# Interface mutations in a nanobody against a DUF1830 domain-containing protein

Target, a DUF1830 domain-containing protein from an unclassified Leptolyngbya (possibly one domain of the full protein): MTQILDVLPTRHPHQILCRYSNRSPNLQVVHIANIPHWYFERVVFPHDSLLFAAILGATLEIYGVEGITTLRADSIPCERLQMTPSD

Starting design, a nanobody of 120 residues: QVQLQESGGGLVQPGGSLRLSCAASGLEGVVIRMSWYRQAPGKERELVATTSGISGKPQYADSVKGRFTISRDNAKNTVSLQMNSLKPEDTAVYYCNLREILGNELYSYWGQGTQVTVSS

In silico complex, binder last:
Amino acid sequence: MTQILDVLPTRHPHQILCRYSNRSPNLQVVHIANIPHWYFERVVFPHDSLLFAAILGATLEIYGVEGITTLRADSIPCERLQMTPSD
Amino acid sequence: QVQLQESGGGLVQPGGSLRLSCAASGLEGVVIRMSWYRQAPGKERELVATTSGISGKPQYADSVKGRFTISRDNAKNTVSLQMNSLKPEDTAVYYCNLREILGNELYSYWGQGTQVTVSS
Repeated sequence: MTQILDVLPTRHPHQILCRYSNRSPNLQVVHIANIPHWYFERVVFPHDSLLFAAILGATLEIYGVEGITTLRADSIPCERLQMTPSD
Repeated sequence: QVQLQESGGGLVQPGGSLRLSCAASGLEGVVIRMSWYRQAPGKERELVATTSGISGKPQYADSVKGRFTISRDNAKNTVSLQMNSLKPEDTAVYYCNLREILGNELYSYWGQGTQVTVSS
């Protein structure tokens, strides 16, 4: 069962549609933890993409998982992941 | 083999407290999520509390927010649920759930459950 506690409030004025692609050979766990009252976390399979809505100012943190270790791979402002309608 | 053992359930009066524990054995990978669910008779299993194995950030169902606290012991693969101000509607079987990444695969494990009964 996937987590469902990460739905954005409907009244938030500035949400952007984002795309994150896991270009690595390992499973990744990604999360957004810097937004008050909202927490977002997903597992992204190797070479797969994730579509999600985020508030401006949100930061996506990426953790690669290999064997028994978790390595922080990156931290990306969600504005840099924003999709355009034609892309 | 991964095994999850819940403990700490029981019979308690309204307004009372209980502390549930879930001890995990046999884990070989990275635990990425630890959760408590509950199921009352005739109802679907529902999420009560969850915490990230990576960030430690907790989340709660609205019905328990402010009354329940999830915590983990990093030295042992143990997750606990402190339940305060218990109400009759909290009566249910409580289940521990863990998610683990091992060998580039995602696994989910469930305990057998522990009964919590809140009644006069």

## The site and the starting interface

Residues of both chains are numbered sequentially along the sequences shown. The structures discussed here were modelled, and the binding effects are likewise computed estimates that only experiments could confirm.

The targeted surface combined strand residues (V29, H31, E41, V43, Y63, V65, T69 and T70) with loop residues (P25, N26, L27, Y39, F45, P46, G67 and I68). Much of it was hydrophobic, with an acidic residue, E41, and the aromatic ring of Y39 among the greasy side chains.

In the starting model, all three CDRs of the nanobody touched this surface. In CDR1, V30 lay against V65, I68 and T69 of the target, I32 against V29, and R33 formed a salt bridge with E41. In CDR2, S52 hydrogen-bonded to E41, S55 hydrogen-bonded to Y39, I54 contacted V29 and Y63, and K57 and Q59 both rested on Y39. In CDR3, I101 sat against L27 and V65, while the side chain of N104 hydrogen-bonded to the backbone of P25 and L27. The framework residue L47 and Q59 also contacted L5 of the target.

Each variant below was compared with the best design so far, called the template. The starting design was the first template.

## R33V

The CDR1 mutation R33V scored below the template, which was kept. In the template, R33 paired its positive charge with the negative charge of E41. The variant gave no binding pose that could be trusted, so its new contacts cannot be described. Valine carries no charge, and the loss of the salt bridge probably accounts for the lower rank.

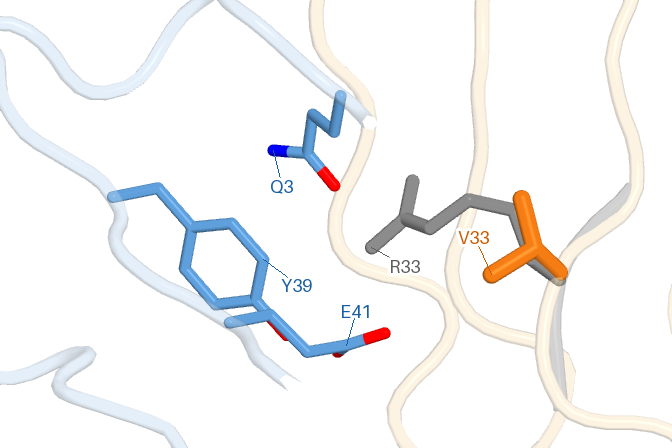
Close-up of R33V laid onto the earlier design's pose, with the old side chain in gray, the new one in orange and target residues Q3, Y39 and E41 in blue. These views use one predicted model apiece and draw its polar contacts as dashes; the text follows the consensus of the predictions, so the two can differ.

## K57H and P58E

This variant carried two neighboring CDR2 mutations, K57H and P58E. It came out ahead of the template in the prediction and became the new template. H57 stayed on Y39 of the target, as K57 had done. Position 58 had no steady target contact before or after the change, and Q59 lost its contact with Y39. Histidine may suit the tyrosine ring better because it is itself aromatic, but this variant alone could not separate the two mutations.

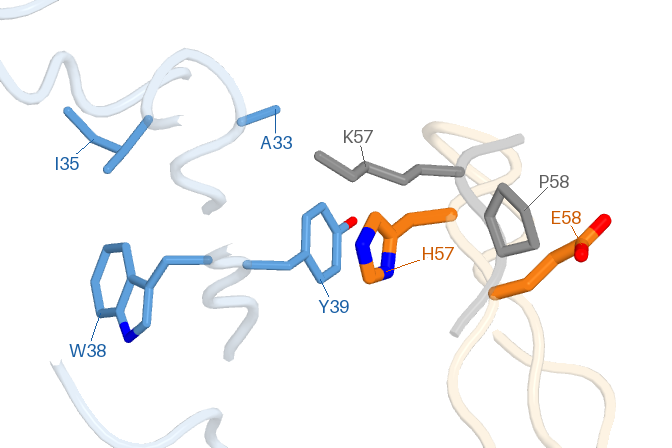
Close-up of K57H and P58E, with target residues A33, I35, W38 and Y39.

## S52H

The CDR2 mutation S52H scored about level with the template, which stayed in place. S52 had hydrogen-bonded to E41 of the target. The larger H52 instead lay against both Y39 and E41, while R33 lost its salt bridge with E41. The wider contact and the lost charge pairing may roughly have cancelled out.

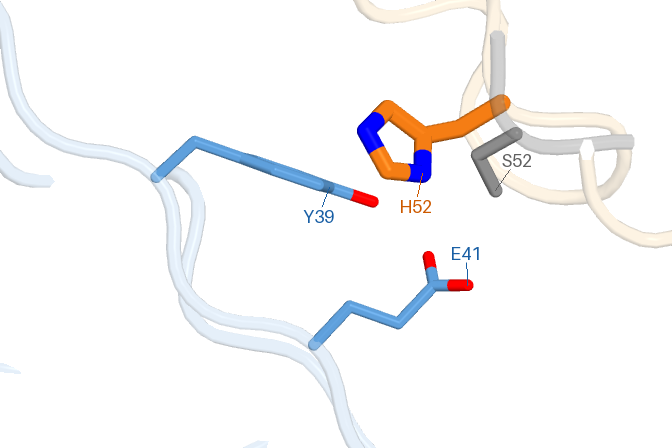
Close-up of S52H, with target residues Y39 and E41.

## S52L and I101V

Here S52L in CDR2 was combined with I101V in CDR3. The variant was far inferior by the score, and the template was unchanged. In the template, S52 hydrogen-bonded to E41, and I101 lay against L27 and V65 of the target. The prediction did not settle on a reliable pose for the variant, so the fate of these contacts is unknown. Leucine cannot form a side-chain hydrogen bond and would place a greasy group near the acidic E41, which may have contributed. The pair does not show how much either mutation mattered.

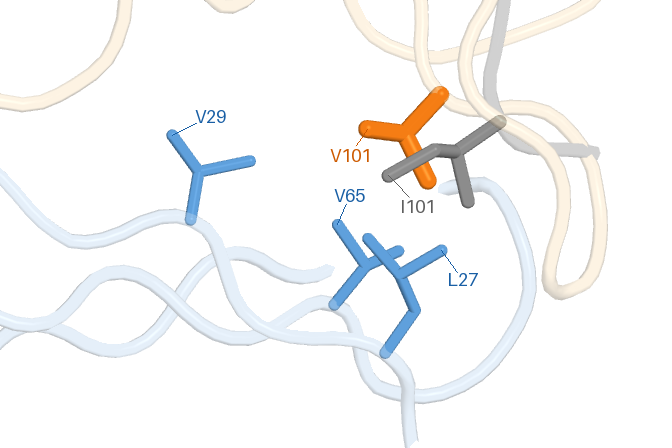
Close-up of I101V, with target residues L27, V29 and V65.

## S52H and I101V

This variant joined S52H in CDR2 to I101V in CDR3. The pair is expected to help: it ranked above the template and replaced it. H52 touched Y39 and E41 of the target and also hydrogen-bonded to E41. V101 kept the contacts of I101 with L27 and V65, and N104 gained a contact with P46. The salt bridge between R33 and E41 was again missing.

Because S52H alone had scored about level, the advantage appeared only once I101V was added. The smaller valine may simply fit better against L27 and V65. The result also showed that I101V was tolerated beside H52, which casts more suspicion on leucine at position 52 in the previous variant.

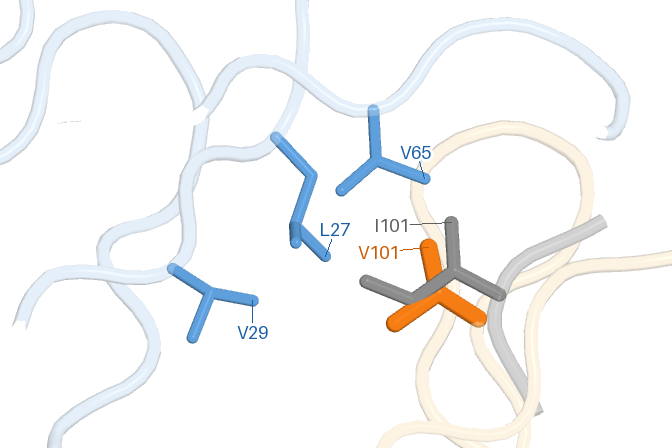
Close-up of I101V, with target residues L27, V29 and V65.

## H52Y and L106Q

The mutations H52Y in CDR2 and L106Q in CDR3 were made together. The variant came out behind in the prediction, and the template was retained. Y52 still lay against Y39 and E41 of the target but lacked the hydrogen bond that H52 had made to E41. Q106 remained against V43, as L106 had been. Elsewhere, I32 lost its contact with V29, and N104 lost its contact with N26. Polar glutamine is a poorer match than leucine for the hydrophobic V43, which may be part of the cause, but the two mutations were not separated.

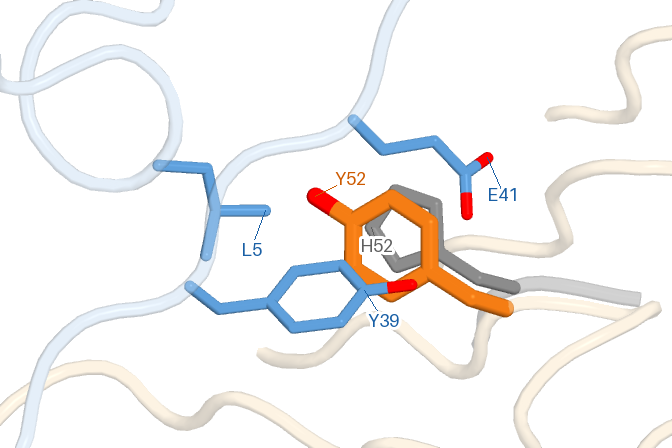
Close-up of H52Y, with target residues L5, Y39 and E41.

## I54P and S55N

Two adjacent CDR2 residues changed in this variant, I54P and S55N. It scored far below the template, which was not replaced. I54 had lain against V29, Y63 and T70 of the target, and S55 had both touched Y39 and hydrogen-bonded to it. No dependable pose emerged for the variant. Proline is smaller than isoleucine and may have filled the hydrophobic contact less well. The share due to S55N could not be told.

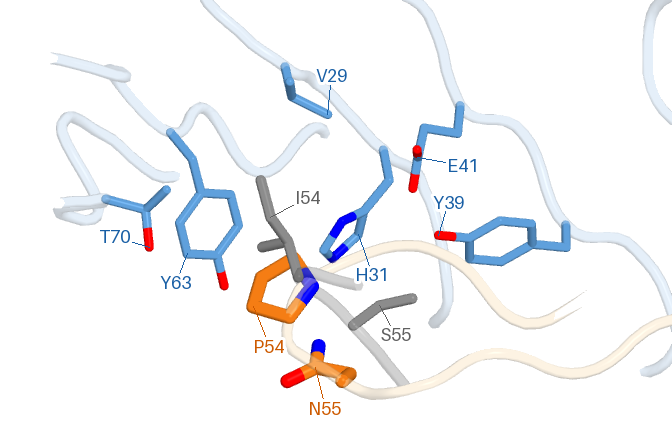
Close-up of I54P and S55N laid onto the earlier design's pose, with target residues V29, H31, Y39, E41, Y63 and T70.

## N104D

The single CDR3 mutation N104D is expected to hurt badly, and the template stood. The side chain of N104 had hydrogen-bonded to the backbone of P25 and L27 of the target, and the residue had also touched N26 and P46. With aspartate, the model no longer offered a pose to rely on. Asparagine and aspartate are almost the same size, so the added negative charge is the likeliest reason.

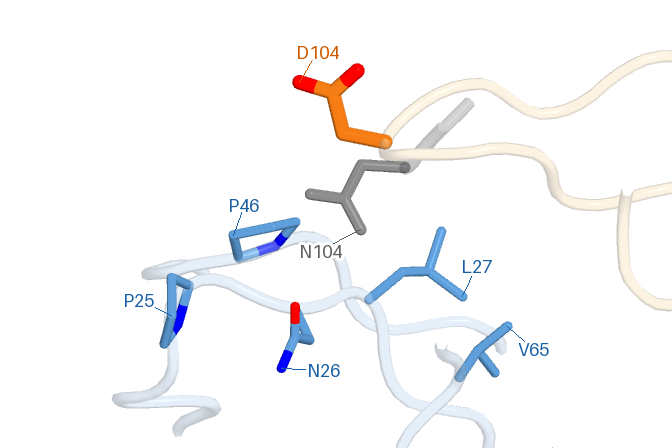
Close-up of N104D, with target residues P25, N26, L27, P46 and V65.

## S55E and E105K

This variant paired S55E in CDR2 with E105K in CDR3. By the score it was much inferior to the template, which remained. S55 was in contact with Y39 of the target and hydrogen-bonded to it, whereas E105 made only a marginal contact with L27. The variant's placement could not be predicted with confidence. Glutamate is larger than serine and charged, so it may not have fitted the space beside Y39. The charge reversal at position 105 could also have played a part.

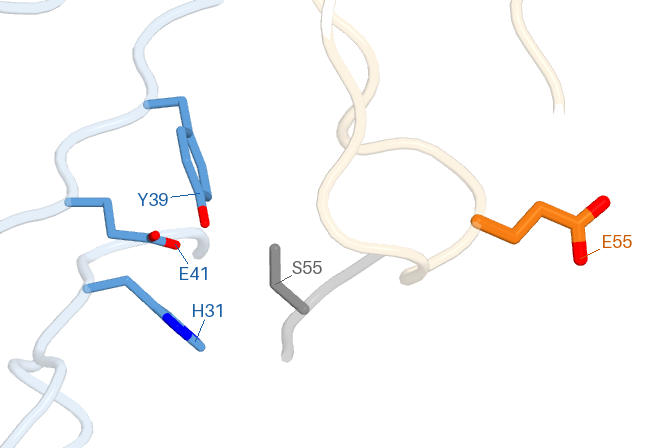
Close-up of S55E laid onto the earlier design's pose, with target residues H31, Y39 and E41.

## E105D and L106R

Two neighboring CDR3 mutations, E105D and L106R, were combined here. The variant ranked far behind in the prediction, leaving the template as it was. E105 had grazed L27 of the target, while L106 had rested against V43. The binding pose was lost to confident prediction. A charged arginine is poorly matched to the hydrophobic V43, which may explain much of the drop, although E105D was never tried alone.

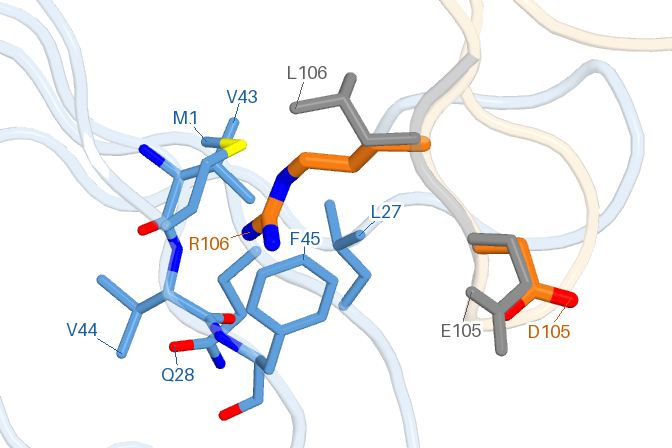
Close-up of E105D and L106R laid onto the earlier design's pose, with target residues M1, L27, Q28, V43, V44 and F45.

## I32L and S55N

I32L in CDR1 was introduced together with S55N in CDR2. The variant scored far below the template, which was carried on. I32 had touched V29 of the target, and S55 had contacted and hydrogen-bonded to Y39. Again the modelled complex was too uncertain to interpret. Leucine is as hydrophobic as isoleucine and differs mainly in shape, while asparagine is bulkier than serine. Either change could have disturbed the fit, and the contacts do not say which.

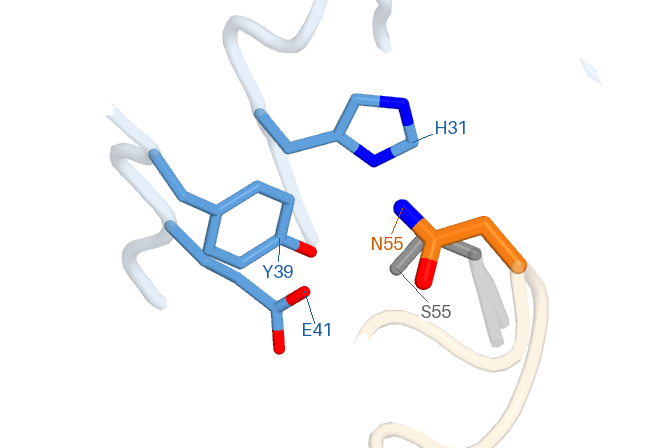
Close-up of S55N laid onto the earlier design's pose, with target residues H31, Y39 and E41.

## V30A and L106I

This variant contained V30A in CDR1 and L106I in CDR3. It was strongly inferior by the score, and the template held its place. V30 had lain against V65, I68 and T70 of the target, and L106 against V43. The variant yielded no pose firm enough to read contacts from. Alanine is smaller than valine and would cover less of this hydrophobic patch, a plausible cause, though L106I was present as well.

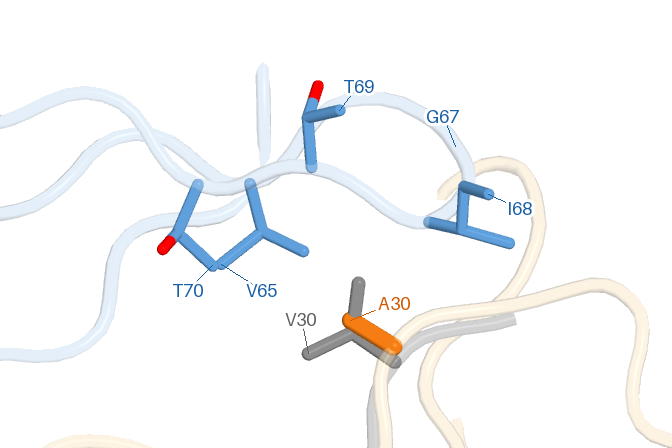
Close-up of V30A, with target residues V65, G67, I68, T69 and T70.

## R99E

The single CDR3 mutation R99E scored above the template and was carried forward. It reversed the charge of the side chain, but neither R99 nor E99 made a steady contact with the target. The listed contacts therefore do not explain the predicted gain, and any effect of the charge at this position remains a guess.

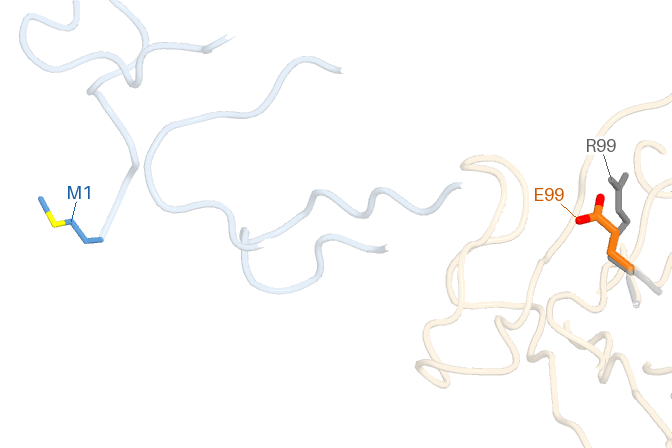
Close-up of R99E, with target residue M1.

## H57K

The mutation H57K returned position 57 in CDR2 to the lysine of the starting design. It is expected to hurt, and the template was kept. K57 still lay against Y39 of the target, and Q59 regained its own contact with that residue, so the drop did not come from lost contacts. It fits the idea that an aromatic histidine suits the ring of Y39 better than a flexible, charged lysine. With E58 left in place, this comparison isolated the benefit of H57.

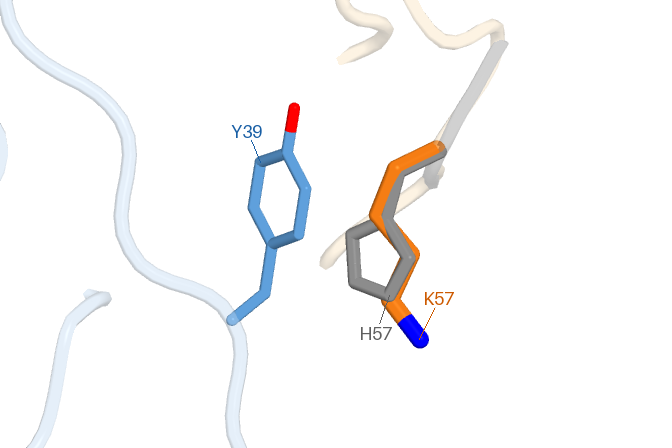
Close-up of H57K, with target residue Y39.

## V30L and L106I

V30L in CDR1 was combined with L106I in CDR3. The variant came out behind the template, which was unchanged. L30 kept the contacts of V30 with V65 and I68 of the target. I106 sat more firmly against V43 and F45, which L106 had only brushed. Because the contacts were held or strengthened, they do not explain the lower rank. The larger leucine may have fitted less comfortably at position 30.

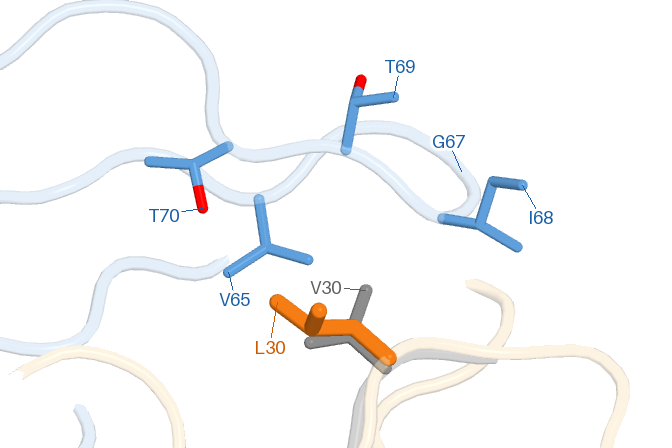
Close-up of V30L, with target residues V65, G67, I68, T69 and T70.

## V30I and R33E

Both mutations in this variant, V30I and R33E, lay in CDR1. It ranked far below the template, which was retained. In the current template, V30 touched V65 and I68 of the target, and R33 again formed its salt bridge with E41. The variant had no credible predicted pose. Glutamate at position 33 would put one negative charge near another, and this repulsion probably weighed heavily. The effect of V30I was hidden behind it.

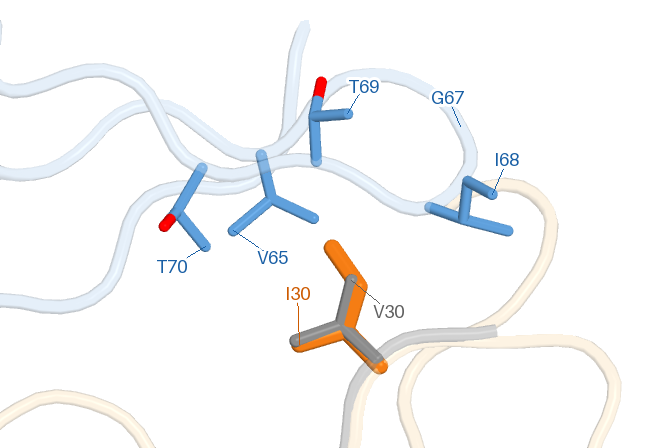
Close-up of V30I, with target residues V65, G67, I68, T69 and T70.

## I32F and I54Y

This variant placed aromatic residues at two hydrophobic positions, I32F in CDR1 and I54Y in CDR2. It is expected to hurt severely, and the template was not displaced. I32 had touched V29 of the target, and I54 had contacted V29, Y63 and T70. The prediction could not place the variant reliably. Both new side chains are larger than isoleucine and may have been too bulky for the space, but their effects were not separated.

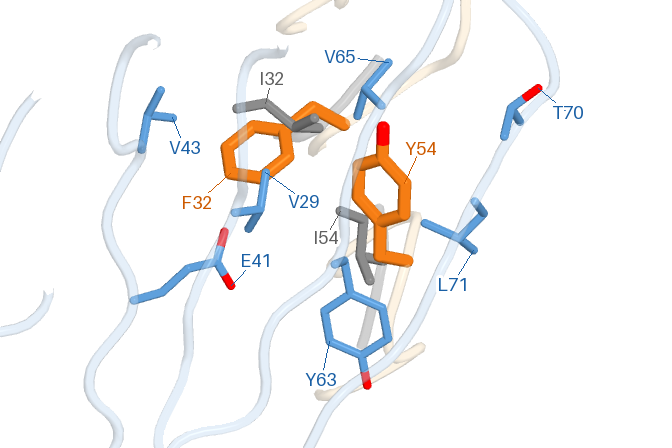
Close-up of I32F and I54Y, with target residues V29, E41, V43, Y63, V65, T70 and L71.

## R33W and Q59E

R33W in CDR1 was joined by Q59E in CDR2. The variant fell far short of the template by the score, and the template persisted. R33 had formed the salt bridge with E41 of the target, whereas Q59 had only lightly touched Y39. No pose could be modelled with confidence. Tryptophan is large but uncharged, so it could not replace the charge pairing with E41. Q59E may have added to the loss.

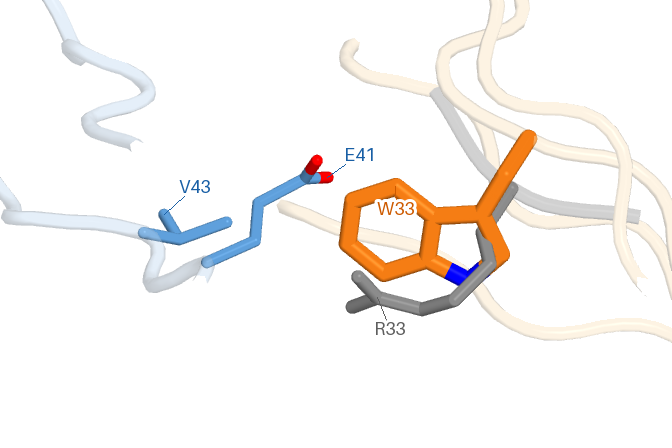
Close-up of R33W, with target residues E41 and V43.

## E28A and V101M

The last variant combined E28A in CDR1 with V101M in CDR3. It scored far below the template, which was left unaltered. Here the contacts could be read. A28 lightly touched I68 and T69 of the target, where E28 had grazed only I68. M101 kept the contacts with L27 and V65 and added V29, while N104 lost its contact with P46. That single loss hardly accounts for so large a drop. The longer methionine may have fitted less well than valine, but the contacts leave this open.

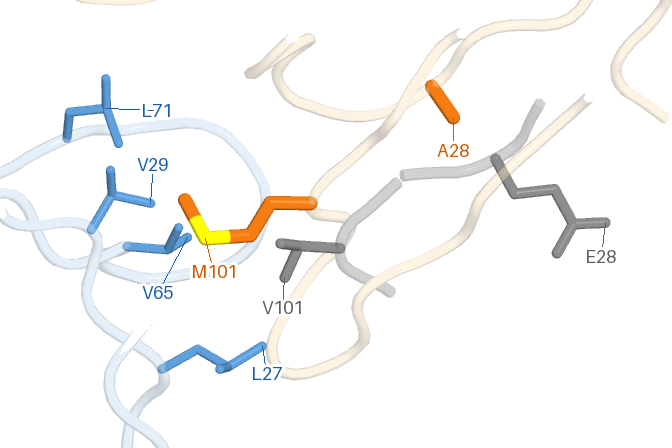
Close-up of E28A and V101M, with target residues L27, V29, V65 and L71.

## The final design

The best design was therefore the template obtained with R99E. It differed from the starting design by S52H, K57H, P58E, R99E and I101V, and it ranked far above it in the prediction. Confidence in its modelled interface was moderate.

Final design: QVQLQESGGGLVQPGGSLRLSCAASGLEGVVIRMSWYRQAPGKERELVATTHGISGHEQYADSVKGRFTISRDNAKNTVSLQMNSLKPEDTAVYYCNLEEVLGNELYSYWGQGTQVTVSS

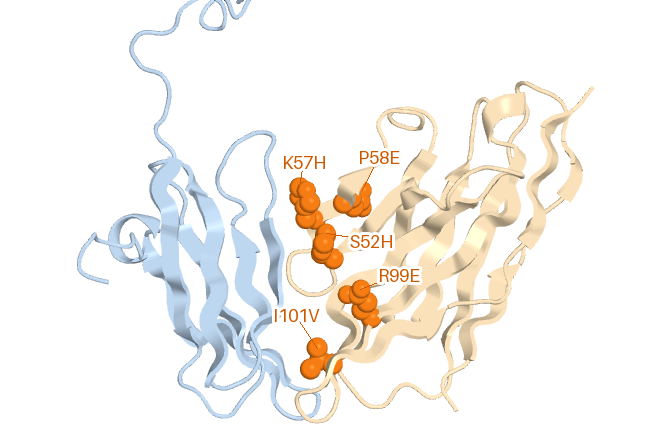
The whole final complex, with the target in pale blue, the binder in pale orange and the side chains that differ from the start as orange spheres.

## What this target wants from a binder

The predictions favored a binder that met E41 with a positive charge and a hydrogen bond, covered the hydrophobic patches with compact side chains, and reached the P25–L27 loop with a polar one.

At position 33, arginine was preferred. Valine alone lowered the rank, and glutamate and tryptophan appeared in variants that fell much further. Near E41, a binder should therefore avoid losing the positive charge, and above all avoid adding a negative one. At position 52, histidine was favored alongside V101, where it both touched and hydrogen-bonded to E41. Leucine and tyrosine there did worse, though always with a second mutation.

Y39 favored an aromatic histidine at position 57, the clearest result in CDR2 because H57K tested it alone. It also seemed to favor a small serine at position 55: asparagine and glutamate there appeared only in variants that scored far lower, but never by themselves.

The hydrophobic positions called for a close fit rather than simply more bulk. Valine was kept at position 30 over alanine, leucine and isoleucine, and isoleucine at positions 32 and 54 over every replacement tried, but all of these came in pairs. At position 101, valine was favored over isoleucine when H52 was present, and methionine did poorly in combination with E28A. Leucine at position 106 outlasted glutamine, arginine and isoleucine, again only in paired tests.

Asparagine at position 104 should be kept, since N104D alone caused a large predicted loss. Finally, E99 improved the rank without a steady contact, and the role of E58 was never isolated. Both are reminders that the listed contacts explain only part of what the predictions favored.